Researcher: The target is the bacterial immunogenic protein MPT70: MPDIVDTAVAAGSFKTLVAAVKAADLVDTLKGAGPFTVFAPTDAAFAQFPAAVIQDLLKPENKGKLQGILTYHVVPGKVLAADVVKLKAAKSVQGQNLKIDTTDGVKVDDANVVKTDIQCSNGVIHVIDAVMLPK

The starting design is a 90-residue minibinder: EEEEEEEKERIERLYERYKKRISEEDSSDFVYFMMKYYILFRNSPKIEEAEEKLKELRKIATGKNREVYEEFYREMMKKLEEKRRRRRRQ

In silico complex, binder last:
């Protein structure tokens, strides 16, 4: 069973996320034992921003901000969709809480969860349609 | 019409122009500010909420980059006022 990083690569719809993980030097971290729950924005989610802003975010001088953004999308532990819907908040690896709203589908902060429970050897991926930012 | 794409292009041009005036040591803060601003502008259904959040972003306009952020803030407030005028009943 592939890990989170290899699963994201193989899916083909997370090219920007994979590039960001590489630029942030988080590949080895996310290939670690975990378990991790990753709320993964699609390429379409990243494309909502002006391209120049995303391109600059991935540059080495922005690695600290990029690491903060990416680890905000990661929750320690294996939190399946059935468990996510029971929560009002989940604490990210970055340290701040993600807000969970189930009143109209499932939202994490302002992002819709559009696909759940993509199983990986070291965790689980939930697909979201927008990039989340720490406060 | 494709007003959202046109506005994205306008914001990108402003970003490219203003980032040249930001010191290299502060560039990551400016990138992050731009991401926050763009989310705010795109996803704010209520002008009052967008106005409040923009004022919070303005608080980082300190020190040597203050003029750049203030110019950007003025451009963004102008856009919010245009949204307010369009939402008035005719």
């Amino acid at each position: 069973m592939p890990d989170i990083v290899d699963t994201a690569v193989a899916a083909g719809s997370f090219k920007t996320l994979v590039a960001a993980v590489k630029a942030a030097d988080l590949v080895d971290t996310l290939k670690g034992a975990g378990p991790f729950t990753v709320f993964a924005p699609t390429d379409a989610a990243f494309a909502q921003f002006p391209a120049a802003v995303i391109q600059d975010l991935l540059k080495p001088e922005n690695k600290g901000k990029l690491q903060g953004i990416l680890t905000y999308h990661v929750v320690p532990g294996k939190v399946l969709a059935a468990d996510v819907v029971k929560l009002k908040a989940a604490k990210s690896v970055q340290g701040q809480n993600l807000k969970i709203d189930t009143t109209d589908g499932v939202k994490v902060d302002d992002a819709n969860v559009v696909k759940t429970d993509i199983q990986c050897s070291n965790g689980v991926i939930h697909v979201i349609d927008a990039v989340m930012l720490p406060k | 019409e494709e007003e959202e794409e046109e506005e994205k292009e306008r914001i990108e041009r402003l970003y490219e122009r203003y980032k040249k005036r930001i010191s290299e040591e502060d560039s990551s803060d400016f990138v992050y500010f731009m991401m926050k601003y763009y989310i705010l502008f795109r996803n704010s259904p209520k002008i009052e909420e967008a106005e409040e959040k923009l004022k919070e972003l303005r608080k980082i306009a300190t020190g040597k980059n203050r003029e750049v952020y203030e110019e950007f803030y003025r451009e963004m407030m102008k856009k919010l006022e245009e949204k307010r005028r369009r939402r008035r009943r005719q």

Where does it sit?

Modeller: Its first two helices cover a hydrophobic patch formed by the target's Phe49, Pro50, Val53, Leu57, Ile69 and Leu133, bordered by polar Gln48, Asp56, Asn62 and Lys65. All structures and binding effects here are predictions and may be mistaken. Each mutant is compared with the reference, the best design so far.

Researcher: What does K8R/E48D do? Binder Lys8, in helix 1, touches target Pro50 and hydrogen-bonds to the Ala47 backbone; binder Glu48 has no steady contact.

Modeller: Predicted binding is weaker, and the mutant finds no reliable pose. Both mutations preserve charge, and the contacts offer no explanation.

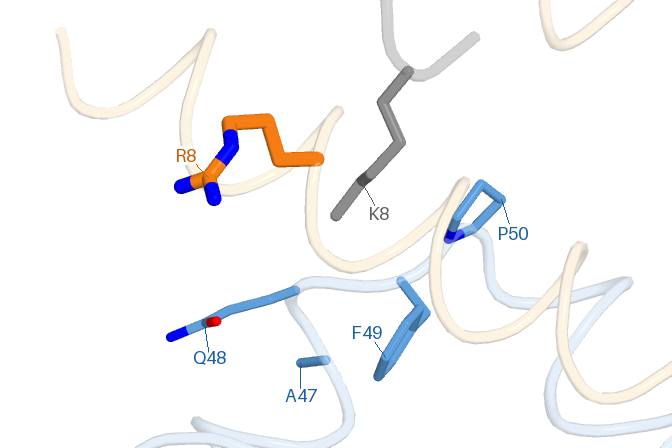
K8R, with the mutant overlaid on the earlier pose, showing the old side chain in gray, the new in orange and target Ala47 to Pro50 in blue. The close-ups each come from a single predicted structure, whose polar contacts are dashed; some don't hold up in repeat predictions, and the text doesn't count them.

Researcher: And E12N/E16L/N43Y/K53R? In helix 1, Glu12 touches target Pro50 and Ala52, bonding to the latter's backbone, and Glu16 grazes Ala52. Binder Asn43 and Lys53 lack steady contacts.

Modeller: Predicted binding is stronger, so this becomes the reference. Asn12 hydrogen-bonds to the backbone of both target Ala51 and Ala52, and Leu16 rests on Ala52. Loop residue Tyr43 reaches target Gln48 and Ala130, while Arg53 skims Asp110. An amide and a leucine may suit the alanines better than two acids, though none is tested alone.

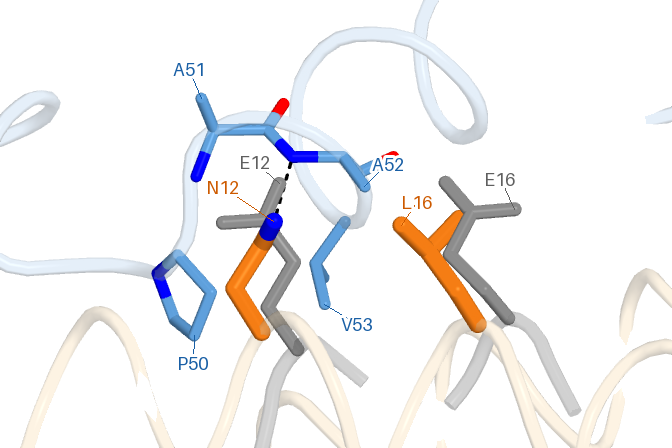
E12N and E16L beside target Pro50, Ala51, Ala52 and Val53.

Researcher: What about Y15R/K19S/D29E/R42H? Tyr15 covers target Ala52 and Val53 and hydrogen-bonds to Asp56. Lys19 and Asp29 form salt bridges with target Asp56 and Lys65 respectively, and Arg42 brushes Gln48.

Modeller: The prediction is much weaker binding, with no dependable pose. Losing both the aromatic ring and the lysine probably undermines the grip around target Asp56.

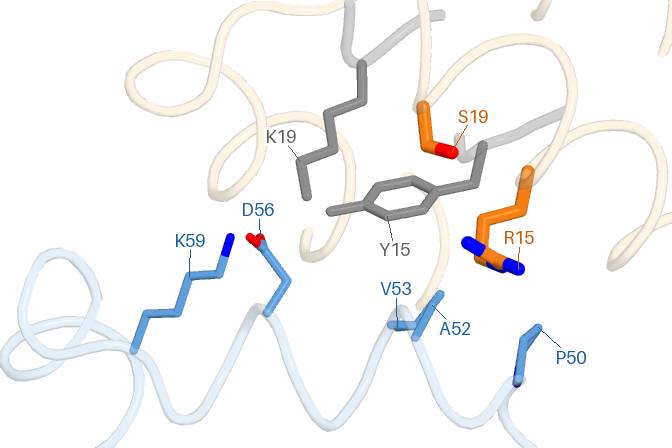
Y15R and K19S near target Ala52, Val53, Asp56 and Lys59.

Researcher: How does Y15W/L16M/S28W fare? Tyr15 and Leu16 share target Ala52, and Ser28, in helix 2, hydrogen-bonds to Asn62.

Modeller: Predicted binding is far weaker, and the placement is uncertain. Either tryptophan could crowd the interface, particularly the one replacing a small serine.

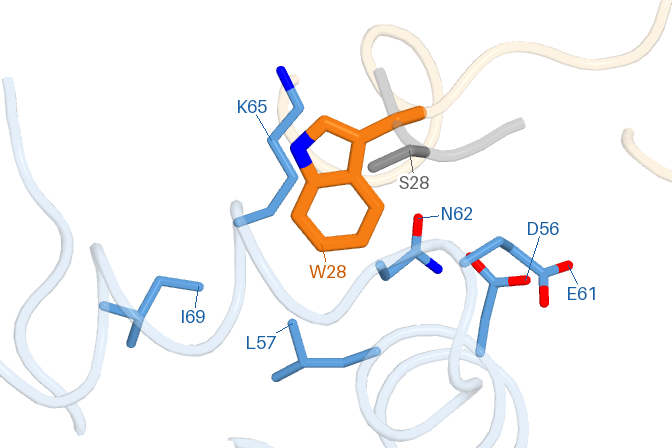
S28W among target Leu57, Glu61, Asn62 and Lys65.

Researcher: Take D29M/Y32F/K36R/Y38A, all in helix 2. Asp29 pairs with target Lys65; Tyr32 touches Lys65 and Ile69 and bonds to the Pro134 backbone. Lys36 lies against Leu133 and Lys135, and Tyr38 covers Gln48 to Pro50, bonding to the Gln48 backbone.

Modeller: Much weaker binding is predicted, without a trustworthy pose. A charge pair, two hydroxyls and a ring disappear together, and their losses may add up.

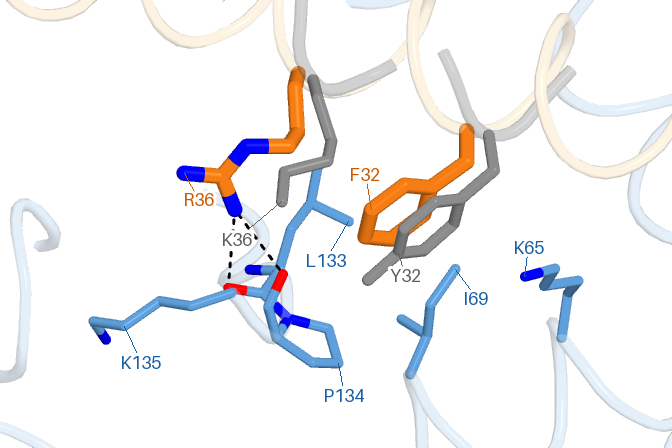
Y32F and K36R by target Lys65, Ile69, Leu133, Pro134 and Lys135.

Researcher: And K8D/D29Q/Y38L? Lys8 and Tyr38 both lie along target Gln48 to Pro50, with backbone hydrogen bonds, while Asp29 holds Lys65.

Modeller: This gives weaker predicted binding. Asp8 makes no lasting contact, and Gln29 only grazes target Lys65. Leu38 keeps Phe49 and Pro50 but loses Gln48. Shorter reach and the missing salt bridge are plausible causes.

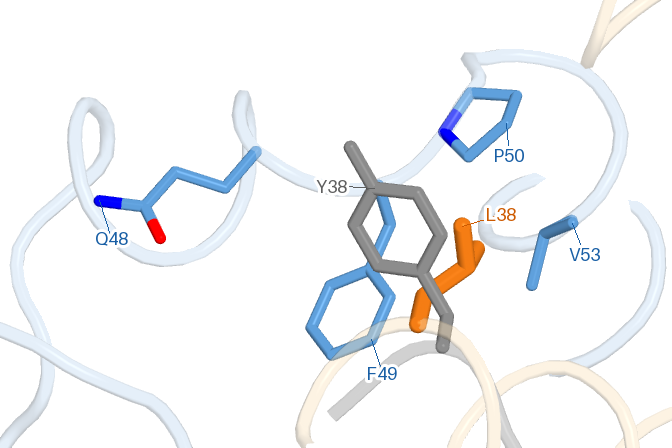
Y38L against target Gln48, Phe49, Pro50 and Val53.

Researcher: What happens with Y15D/S28P/K36Q? Tyr15 bonds to target Asp56, Ser28 to Asn62, and Lys36 touches Leu133 and Lys135.

Modeller: Predicted binding becomes far weaker, and no convincing pose emerges. Asp15 would put a negative charge beside target Asp56, and proline could distort helix 2.

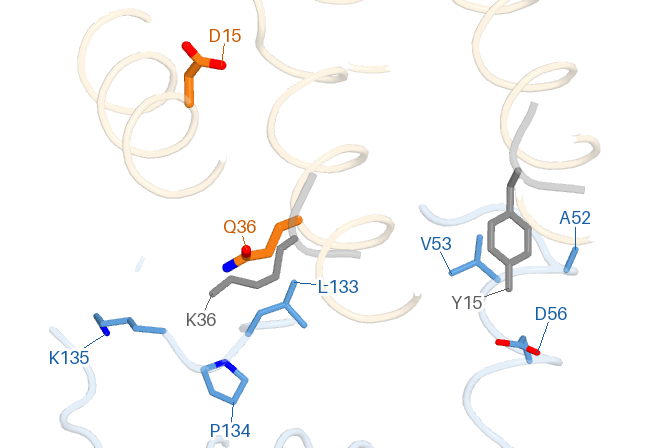
K36Q and Y15D with target Val53, Asp56, Leu133 and Lys135.

Researcher: Consider S28G/I47P. Ser28 bonds to target Asn62; binder Ile47, in helix 3, has no steady contact.

Modeller: Binding is predicted to be stronger, and both mutations enter the reference. Gly28 bonds to target Asn62 through its backbone, binder Ser27 joins in, and binder Glu24 meets Glu61. Contacts with target Ile69 and Tyr38's hydrogen bond are lost. Glycine may let helix 2 settle closer to the Asn62 loop, although Pro47 could contribute indirectly.

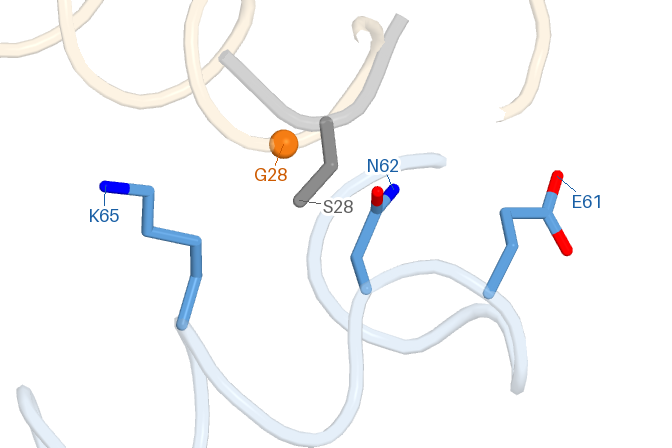
S28G next to target Glu61, Asn62 and Lys65.

Researcher: What of K8R/Y18L/I39T? Lys8 bonds to the target's Ala47 backbone and touches Phe49 and Pro50. Tyr18 lacks steady contacts, and Ile39 rests on target Phe49 and Leu133.

Modeller: Stronger binding is predicted, making this the reference. Arg8 lies along target Gln48 to Pro50 and bonds to the Gln48 backbone. Leu18 stays off the target, Thr39 keeps only Leu133, and binder Met35 regains Ile69. Since K8R also appears in a weaker mutant, any benefit from it seems to depend on context.

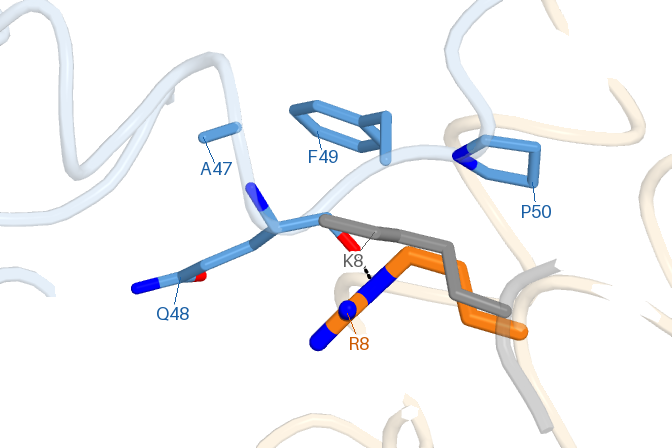
K8R alongside target Ala47, Gln48, Phe49 and Pro50.

Researcher: And N12M/G28Y/V31W? Asn12 bonds to the target backbone at Ala51 and Ala52, Gly28 to Asn62, and Val31 sits against Asp56 and Leu57.

Modeller: Predicted binding is much weaker, with the pose unresolved. Methionine lacks the bonding amide, and two large rings probably overfill the space under helix 2.

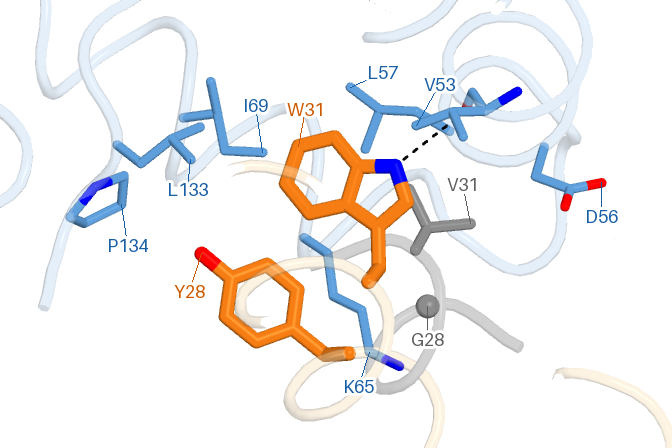
V31W and G28Y near target Asp56, Leu57, Lys65 and Ile69.

Researcher: How about Y15N/S27Q? Tyr15 spans target Ala52, Val53 and Asp56, and Ser27 hydrogen-bonds to Asn62.

Modeller: The result is far weaker predicted binding. Asn15 has no stable contact, Gln27 merely brushes target Asn62, and binder Asn12 loses its backbone bonds. That suggests Tyr15 helps seat helix 1, though the mutation at 27 may share the blame.

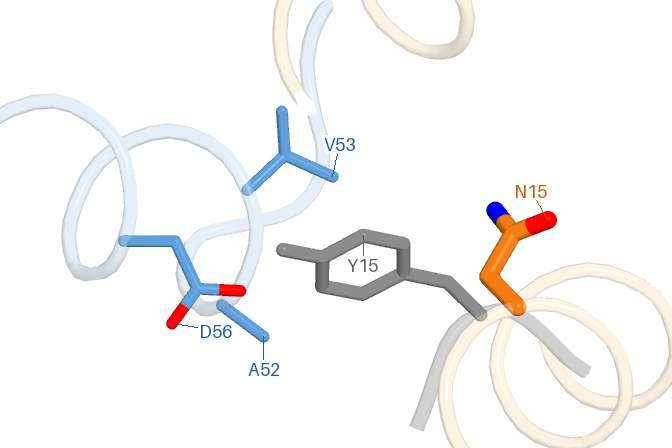
Y15N facing target Ala52, Val53 and Asp56.

Researcher: Consider N12F/G28K/M34K/Y38V. Asn12 and Gly28 hydrogen-bond to the target's Ala51–Ala52 backbone and Asn62 respectively; Met34 touches Val53, and Tyr38 covers Phe49 and Pro50.

Modeller: Binding is expected to be much weaker, and no pose is credible. Likely costs include the lost amide, crowding at 28 and a charge against hydrophobic target Val53.

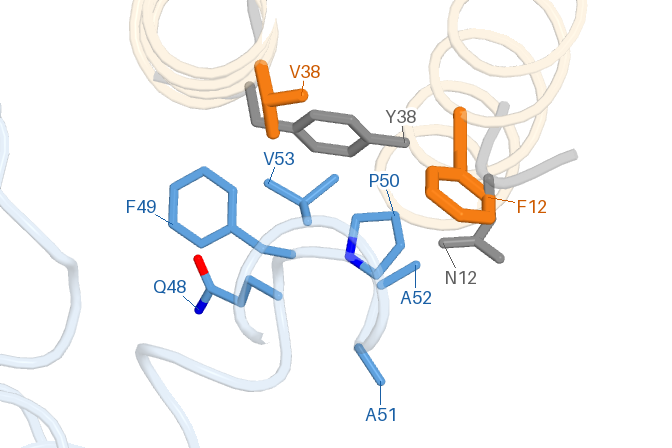
N12F and Y38V around target Phe49, Pro50, Ala52 and Val53.

Researcher: What does D29M/M35V/Y38F do? Asp29 pairs with target Lys65; Met35 reaches Phe49, Leu57, Ile69 and Leu133; Tyr38 covers Phe49 and Pro50.

Modeller: Predicted binding is weaker. Met29 hardly meets target Lys65, Val35 misses Leu57 and Ile69, and binder Arg8 loses contacts. Phe38 preserves the ring's packing, so the lost salt bridge and shorter side chain at 35 are likelier causes.

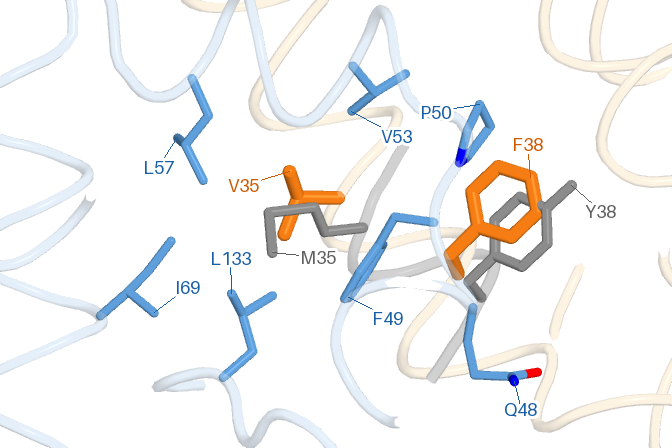
M35V and Y38F over target Phe49, Pro50, Leu57, Ile69 and Leu133.

Researcher: And S27G/Y32R/M35F? Ser27 bonds to target Asn62, Tyr32 touches Lys65 and Leu133 and bonds to the Pro134 backbone, and Met35 fills the hydrophobic patch.

Modeller: Far weaker binding is predicted, with no settled pose. Arg32 may be repelled by target Lys65, and rigid phenylalanine may fit less readily than flexible methionine.

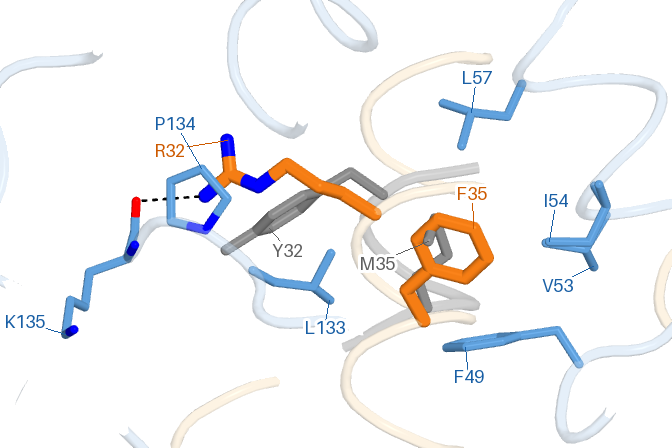
M35F and Y32R near target Phe49, Leu57, Leu133 and Pro134.

Researcher: What about R8T/Y32W/R42F? Arg8, Tyr32 and Arg42 bond to the target backbone at Gln48, Pro134 and Asp110 respectively.

Modeller: Predicted binding comes out weaker. Thr8 keeps only target Pro50, and Phe42 skims Gln48. Trp32 packs more widely, adding Ile69 and Pro134, but all those backbone bonds vanish, as do the binder's bonds to Asn62. Extra packing apparently fails to compensate.

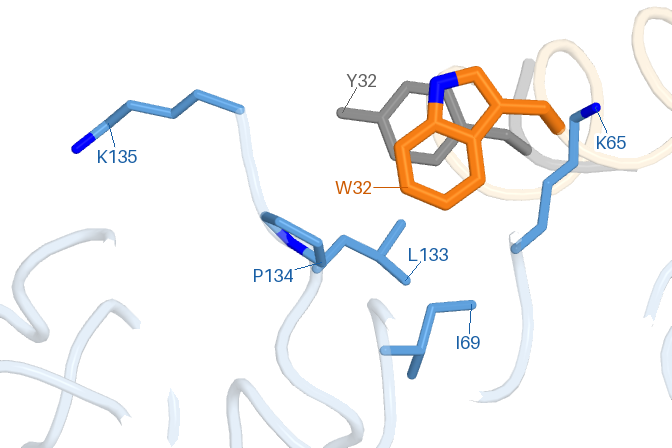
Y32W against target Lys65, Ile69, Leu133 and Pro134.

Researcher: How does S27Y/G28W fare? Both original residues hydrogen-bond to target Asn62.

Modeller: It has much weaker predicted binding. Tyr27 bonds to target Asp56 instead, and Trp28 lies on Leu57, Asn62 and Lys65. Binder Arg8, across the interface, loses contacts, suggesting that the bulk shifts the whole binder.

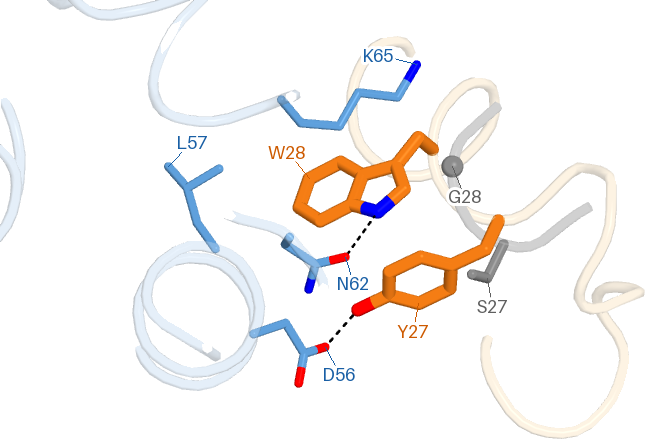
G28W and S27Y, with the old binder overlaid on the new pose, by target Asp56, Leu57, Asn62 and Lys65.

Researcher: And N12Q/Y38F? Asn12 touches target Pro50 and bonds to the Ala51 and Ala52 backbone; Tyr38 covers Phe49 and Pro50.

Modeller: Predicted binding is stronger, and this becomes the reference. Gln12 keeps those bonds and adds packing on target Ala52, Phe38 retains the ring's contacts, and binder Tyr43 bonds to Asn112. The longer amide may fit better, while the hydroxyl at 38 seems dispensable. Neither mutation is isolated.

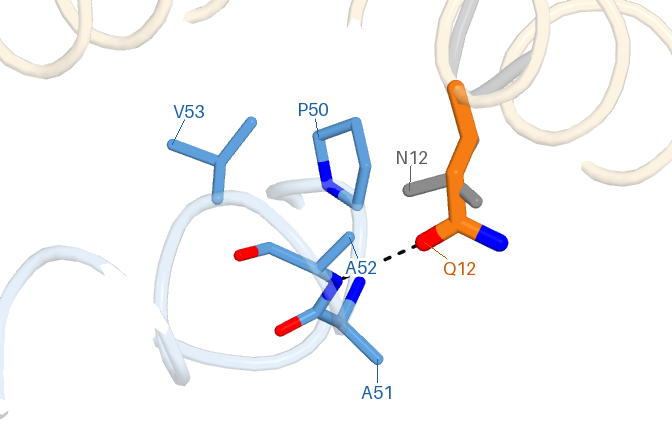
N12Q beside target Pro50, Ala51, Ala52 and Val53.

Researcher: What happens with F38M/R85E? Phe38 rests on target Phe49 and Pro50; Arg85, in helix 4, has no steady contact.

Modeller: Predicted binding is far weaker. Met38 touches the same residues and Glu85 stays off the target, but binder Met35 loses Ile69 and Arg42 loses Asp110. A flat ring may brace this region better, though an indirect effect of the charge reversal remains possible.

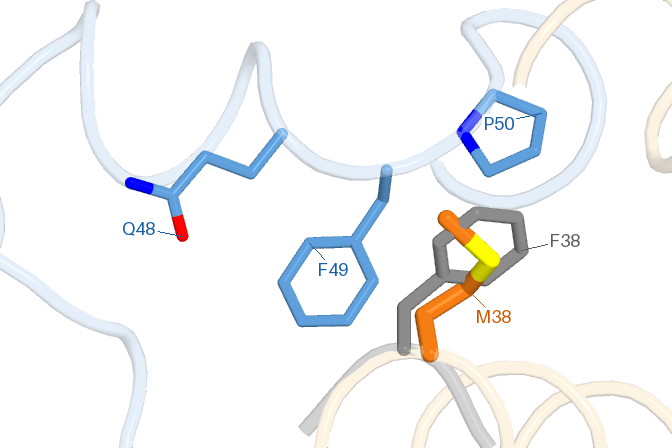
F38M by target Gln48, Phe49 and Pro50.

Researcher: Which design is best overall?

Modeller: The reference carrying K8R/E12Q/E16L/Y18L/S28G/Y38F/I39T/N43Y/I47P/K53R, with a confidently modelled interface and much stronger predicted binding than the start: EEEEEEERERIQRLYLRLKKRISEEDSGDFVYFMMKYFTLFRYSPKPEEAEERLKELRKIATGKNREVYEEFYREMMKKLEEKRRRRRRQ

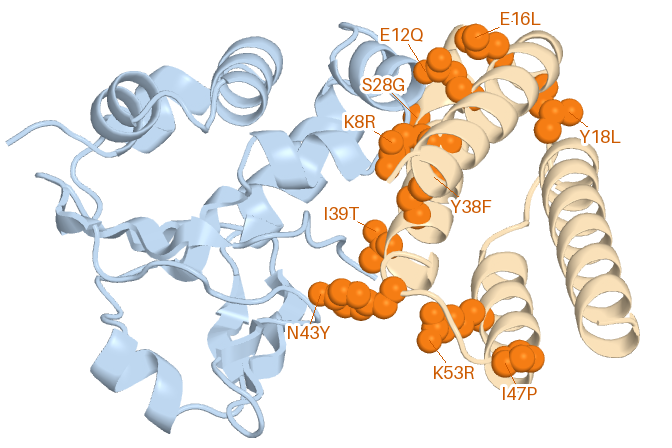
The final complex, with the target pale blue, the binder pale orange and side chains differing from the start as orange spheres.

Researcher: So what does this target want from a binder?

Modeller: The predictions favor a hydrophobic centre: flexible Met35 across target Phe49, Leu57, Ile69 and Leu133, Val31 on Leu57, Met34 on Val53, and an aromatic ring at 38 over Phe49 and Pro50. In helix 1 they favor a long basic residue at 8, an amide at 12 for the target's Ala51–Ala52 backbone, Leu16 on Ala52, and Tyr15 and Lys19 engaging Asp56. Around the rim, they favor small residues at 27 and 28 bonding to target Asn62, Asp29 opposite Lys65, Tyr32 bonding to the Pro134 backbone, and Arg42 and Tyr43 reaching Asp110 and Asn112.

They disfavor bulk at 27 and 28, replacing Tyr15, shortening Met35, losing the ring at 38 and trading hydrogen bonds or salt bridges for packing alone. Because mutations always come in groups, each preference is an inference.